The target is a Streptomyces protein of peptidase inhibitor family I36, and the sequence used may cover only one domain of it. The site lies toward the C-terminus, on a surface built from strands and their adjoining loops.

Target sequence: MKDKMIISKRAVQTAVAVACAVFGLAGPASASTAGANACTSGNSCASISGLTGHAAANNNGADCAYKNLCLYTGTNYTGTRYDLYSCKTYYLLKWYGNGSYVNNETANAVANYYDENGGYLHSDVPGMKSGQMDYSPVWSVRNC

The binder is a nanobody (VHH), with this starting sequence: EVQLVESGGGLVQAGGSLRLSCVASGITISNDLAAWYRQPPGNERDWVATIRNGFRSYADSVKGRFTVSRDNAKNTLYLQMNSLEPEDTATYYCWDSKHQIWGQGTLVTVSS

A model of the two together, with the target as the first chain:
Amino acid sequence: MKDKMIISKRAVQTAVAVACAVFGLAGPASASTAGANACTSGNSCASISGLTGHAAANNNGADCAYKNLCLYTGTNYTGTRYDLYSCKTYYLLKWYGNGSYVNNETANAVANYYDENGGYLHSDVPGMKSGQMDYSPVWSVRNC
Amino acid sequence: EVQLVESGGGLVQAGGSLRLSCVASGITISNDLAAWYRQPPGNERDWVATIRNGFRSYADSVKGRFTVSRDNAKNTLYLQMNSLEPEDTATYYCWDSKHQIWGQGTLVTVSS
């Protein structure tokens, strides 16, 4: 759990590795000073363990390829898109706000969403999509 | 022997209501995940509504007009459709997640 537990590359590290981070600051950093808003609210530091995020195409979720469940860090299918393809449990890290999803999976797939205690929160099936999903209680998604 | 059978479809005027039933036989429908889909003439099958236990979700096009429910004693899933529009014309199918089975469908035609 060390690597999962600590996206310790959180703000503190980013600030040091500065090379890049400092400067989205002006543009997106209307959020102001990095350290203050880093990874304590919203989905700006959200990730899914073992997955690489992709910039959303902002086309109402049409960028979610067939056979995938796609989770978006922004509402209305914006922000960073994560593509969940394999039958397994995926762990959401630092998802503290509203995002969205598109279920473009094959006919028999079901995605089940759970809180940190394994409590059931939500299910989606092929053809479902939502432009607003509250990810703050969501700890994991089992996509099978 | 294991099957889902939809019923309650038919011809209805715009603004009218229908209630679809999906009766399971050969299995007991649990409080597990079930769904309604529809296939408009000449189009692909679209998701309509999902129910698991007491949790319900709806496609945007039917929110506020359609209600999914189930009666465990009757082993039946329902779709109440109100304020029907011509765009709701389709064959409606129920689906059971646990057994991964589909019904044969029931046709709903909404005339203007």

Residues are numbered sequentially along each chain, not by an antibody scheme. All structures and outcomes here are computed by structure prediction, and none has been measured.

In the starting complex, binder L33 in CDR1 rests against target V110, S123 and V125. Framework Y37 hydrogen-bonds to the backbone of target P126, and framework W47 covers target G127 and M128. In CDR2, T50 also meets target M128, while R52 lies along target Y120 and hydrogen-bonds to target N112. W95 in CDR3 contacts target N108, V110 and V125. Each trial mutates the incumbent, meaning the best design so far, and is compared with it.

Trial 1 makes the mutation F55S in CDR2, and predicted affinity falls sharply. F55 has no persistent contact with the target, yet with serine there the binder can no longer be placed reliably. The contacts do not explain the loss. The starting design remains the incumbent.

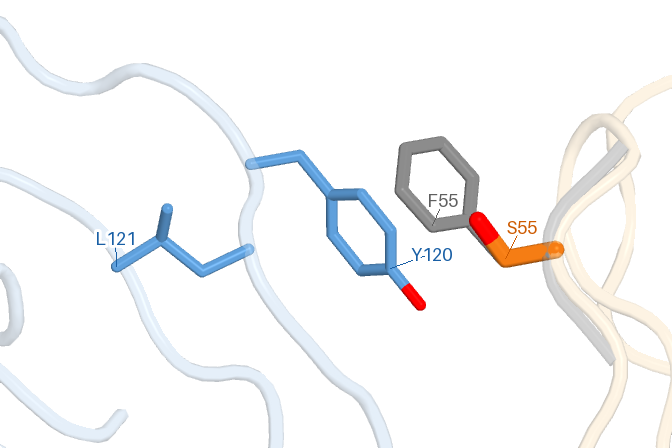
F55S laid onto the earlier design's pose near target Y120 and L121, with the old side chain in gray, the new one in orange and target residues in blue. These views use one predicted model apiece and draw its polar contacts as dashes; the text follows the consensus of the predictions, so the two can differ.

Trial 2 tests F55N, which is a much poorer predicted binder. Asparagine is larger than serine but still short and polar, and it too leaves the binding position uncertain. Since no lasting contact is removed, the effect may be indirect, perhaps through the shape of CDR2. F55 is retained.

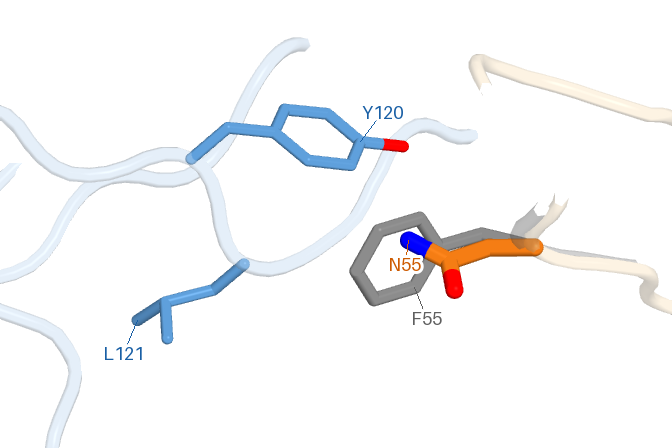
F55N superposed on the earlier design's pose, with target Y120 and L121.

In trial 3, R52I in CDR2 brings a large predicted loss. Arginine reaches target N112 with its charged tip and lies against the ring of target Y120, whereas the isoleucine variant has no dependable arrangement on the target. Isoleucine is shorter, branched near the backbone and without a polar group, so reach, flexibility or charge could each be responsible. The mutation is dropped.

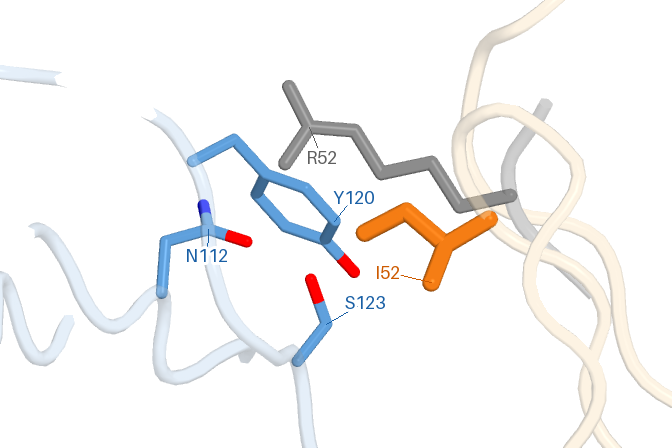
R52I laid onto the earlier design's pose beside target N112, Y120 and S123.

Trial 4 introduces L33Y in CDR1, and the variant underperforms in silico by a wide margin. Leucine fits against target V110, S123 and V125, a compact and largely nonpolar patch. With tyrosine, no well-defined complex emerges, possibly because a rigid ring is too bulky for that space. L33 stays.

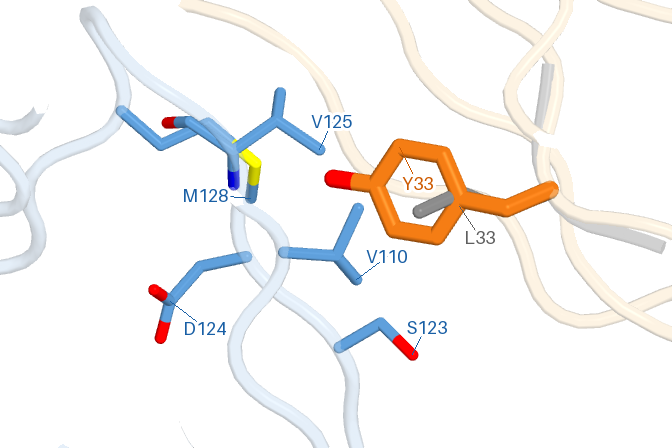
L33Y superposed on the earlier design's pose, among target V110, S123, D124, V125 and M128.

With L33A in trial 5, predicted affinity drops steeply and the binder's placement is again unreliable. A methyl group probably cannot fill the space that leucine occupies against the two target valines. Taken with the tyrosine result, this suggests that the position needs a hydrophobic side chain of intermediate size. The incumbent is unchanged.

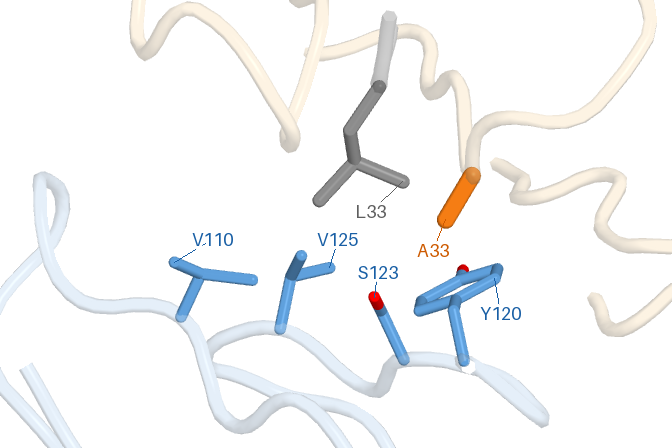
L33A with target V110, Y120, S123 and V125.

Trial 6 combines L33K, R52V and S57A, for a large predicted loss. Lysine introduces a charge where leucine meets the target valines, valine shortens the side chain that reaches target Y120 and N112, and alanine replaces a CDR2 serine that only grazes target M128. The variant has no trustworthy binding position. The changes at 33 and 52 are plausible causes given the earlier trials, but the three effects cannot be separated, and none of the mutations is kept.

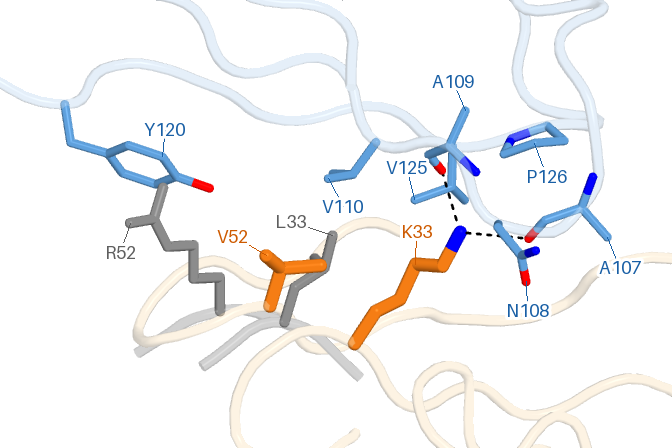
L33K and R52V, shown with target A107, N108, A109, V110, Y120, V125 and P126.

Trial 7 makes R52P, and the result is a far poorer predicted binder with no settled place on the target. Proline lacks the length to reproduce arginine's contacts with target Y120 and N112, and its ring may also distort the CDR2 backbone. R52 is retained.

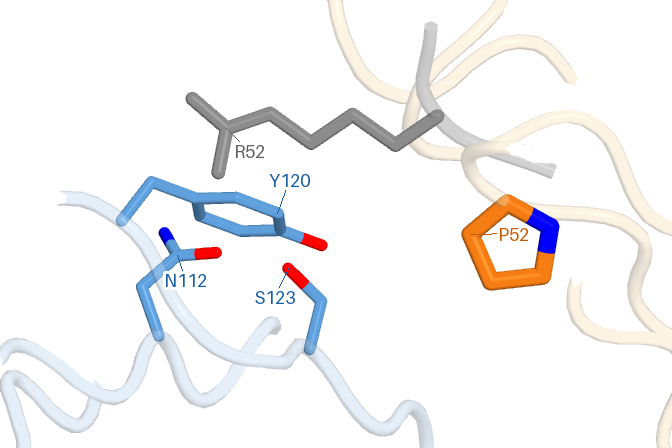
R52P beside target N112, Y120 and S123.

In trial 8, W95Y in CDR3 lowers predicted affinity greatly. Tryptophan spreads across target N108, V110 and V125, while the tyrosine variant cannot be positioned with confidence. Both residues are aromatic, so the broader surface or particular shape of the indole ring seems to matter. The starting design is still the incumbent.

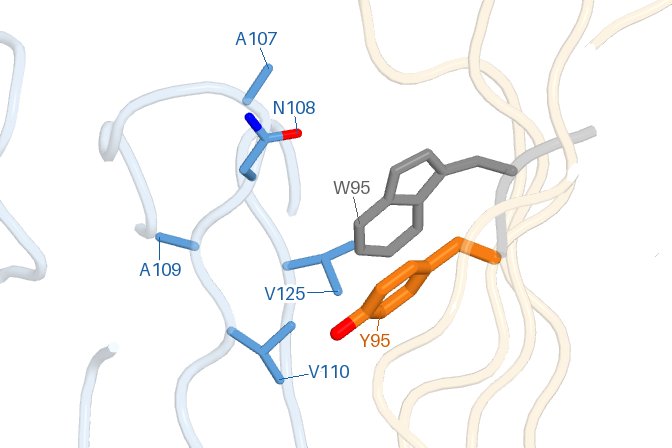
W95Y with target A107, N108, A109, V110 and V125.

Trial 9 tests R52K, and predicted affinity rises. Lysine keeps the contact with target Y120 but gives up the hydrogen bond to target N112, so that bond appears dispensable. Arginine and lysine share a long, flexible, positively charged side chain that suits the face of an aromatic ring, and isoleucine, valine and proline all lack it. The contacts do not show why lysine does better than arginine. This variant becomes the incumbent.

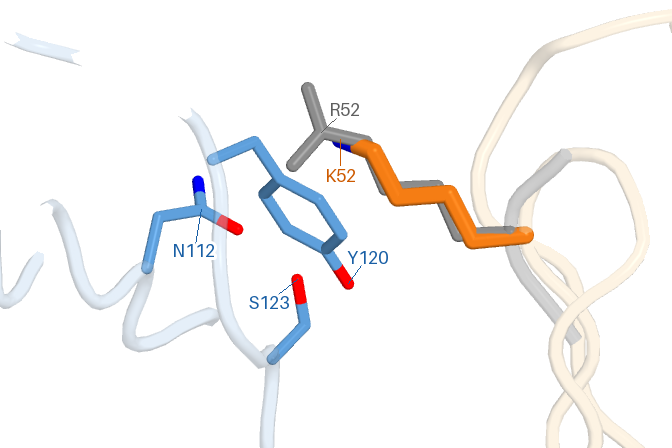
R52K beside target N112, Y120 and S123.

Trial 10 adds A34L in CDR1, S57Y in CDR2 and S97A in CDR3, and the combination outperforms the incumbent in silico. Where S57 only brushes target M128, Y57 lies against both M128 and H122 and hydrogen-bonds to the histidine. Position 34 makes no regular target contact before or after, and position 97 stays at the fringe of target V110. Elsewhere, binder Q100 gains a hydrogen bond to the backbone of target N108, while binder L33 loses touch with target V110 and S123. The tyrosine is the most visible addition to the interface, but this trial cannot assign the gain to any one mutation. All three are carried forward.

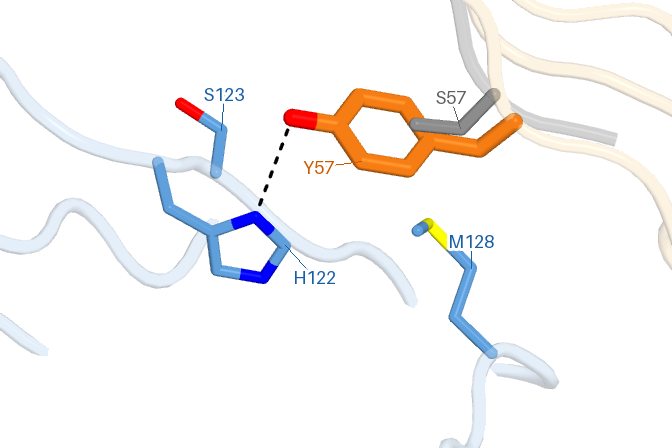
S57Y with target H122, S123 and M128.

In trial 11, Q100N in CDR3 leaves predicted affinity essentially unchanged. Asparagine, shorter by one methylene, still touches target N108 but no longer hydrogen-bonds to its backbone. That bond therefore seems to contribute little. The incumbent keeps Q100.

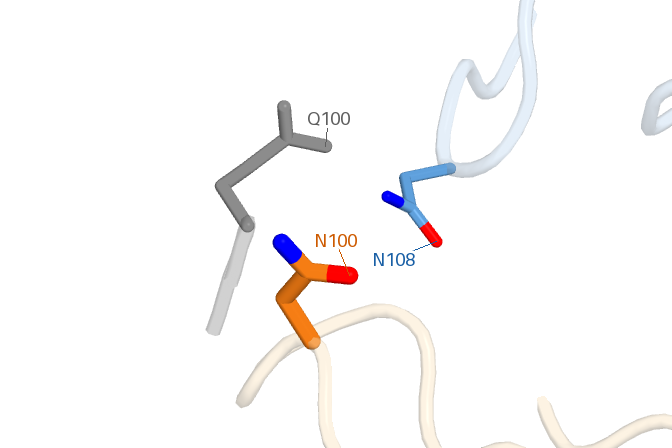
Q100N next to target N108.

Trial 12 applies W95Y to the current incumbent and gives a large predicted loss. Here tryptophan hydrogen-bonds to target N108 and presses against both N108 and V125. Tyrosine forms a hydrogen bond to the N108 backbone but preserves neither packing contact. Although binder L33 regains target S123, binder Y57 loses its bond and packing with target H122, and binder Q100 no longer rests on target N108. The smaller ring may alter how the whole nanobody sits, which would fit the loss in trial 8. W95 stays.

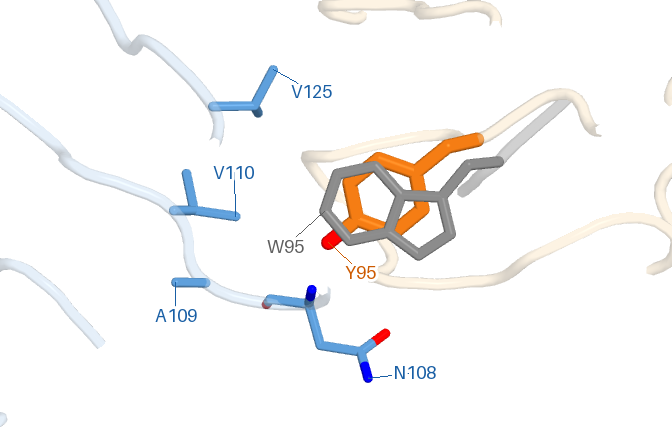
W95Y with target N108, A109, V110 and V125.

Trial 13 makes F55K, and the variant is a better predicted binder. Neither phenylalanine nor lysine holds a stable contact with the target, so the contacts offer no explanation. An aromatic ring is evidently not required here. A long side chain may suit the loop better than serine or asparagine does, but those were tested on the starting design, so the background could also account for the difference. F55K enters the incumbent.

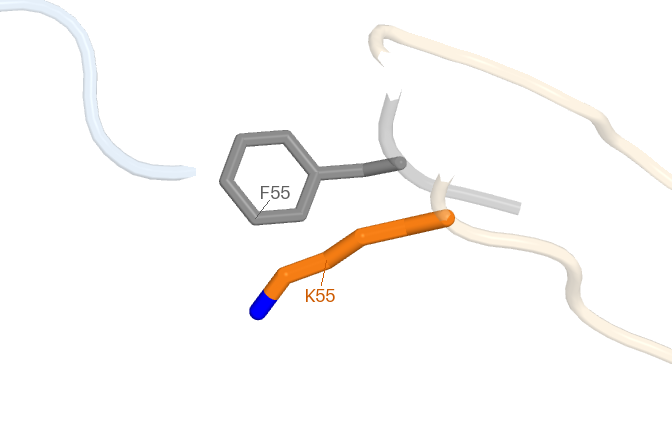
F55K, with no target residue close enough to be drawn.

In trial 14, K98T in CDR3 yields a predicted gain. Position 98 has no sustained contact with the target in either form, and the only interface change noted is the loss of the hydrogen bond from binder W95 to target N108. The cause is unclear, though threonine might influence the conformation of CDR3. The result suggests that W95 matters more for its packing than for that bond. K98T is carried forward.

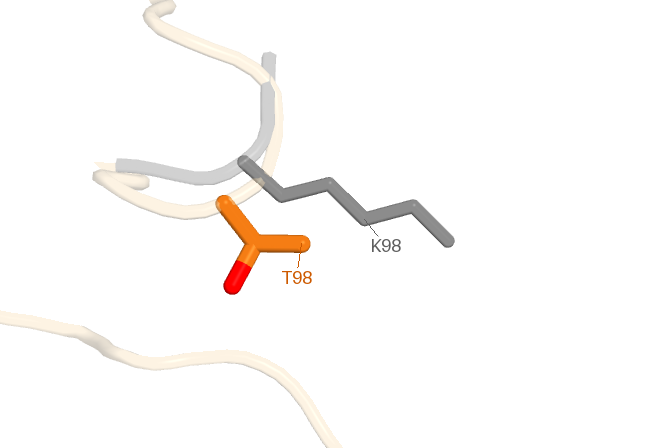
K98T, with no target residue near enough to appear.

Trial 15 tests Y57K, and predicted affinity falls. By this stage Y57 lies against target H122 and M128 without its earlier hydrogen bond. Lysine bonds to H122 and still touches M128, but the packing against the histidine disappears, as does the contact between binder L33 and target V125. A flat ring across both target side chains appears more useful than a hydrogen bond from a flexible chain. Y57 is retained.

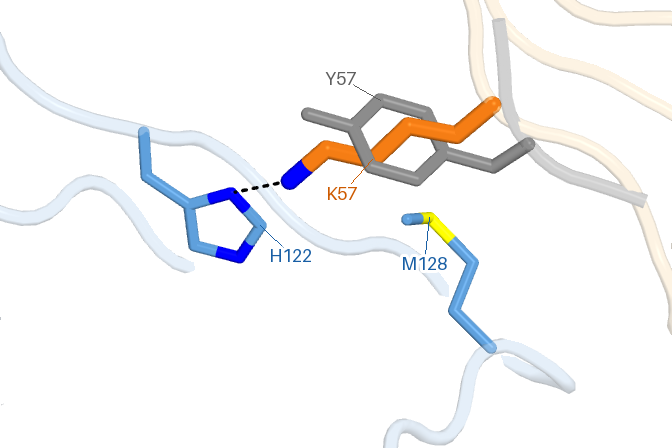
Y57K with target H122 and M128.

The best design overall is the incumbent from trial 14, which carries A34L, R52K, F55K, S57Y, S97A and K98T. It is a far better predicted binder than the starting design, and its interface is modelled with confidence.

Final sequence: EVQLVESGGGLVQAGGSLRLSCVASGITISNDLLAWYRQPPGNERDWVATIKNGKRYYADSVKGRFTVSRDNAKNTLYLQMNSLEPEDTATYYCWDATHQIWGQGTLVTVSS

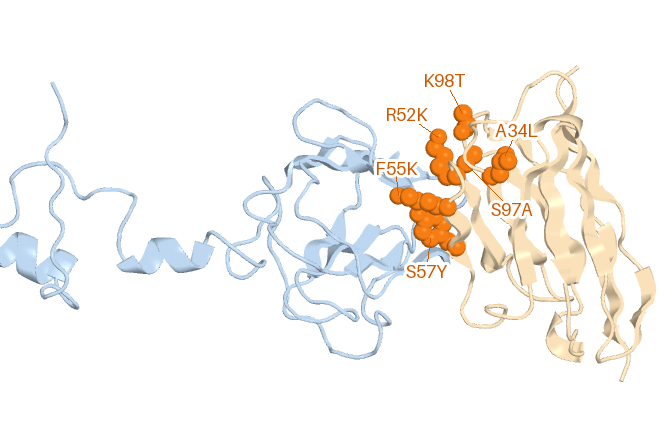
The whole final complex, with the target in pale blue, the binder in pale orange and the side chains that differ from the start as orange spheres.

For this target, the predictions favor close packing against its valines, tyrosine, histidine and methionine. Binder position 33 calls for a medium-sized hydrophobic side chain such as leucine, which in the final complex again meets target V110, S123 and V125. Position 95 favors tryptophan against target N108 and V125. Position 52 favors a long, positively charged residue along target Y120, preferably lysine, and position 57 an aromatic ring across target H122 and M128. Binder Y37, W47 and T50 hold the target's P126 to M128 stretch in both the starting and final complexes, though none was mutated. Binder Q100 and framework W102 hydrogen-bond to target N108, and asparagine serves about as well at 100. Away from direct contact, K55 and T98 are favored for reasons the contacts do not reveal.

The predictions argue against a much larger or smaller residue at 33, short nonpolar residues or proline at 52, tyrosine at 95 and, at least in the starting design, serine or asparagine at 55. They also argue against trading packing for a hydrogen bond, since designs here lose such bonds with no predicted penalty, while those that exchange ring contacts for one are poorer predicted binders.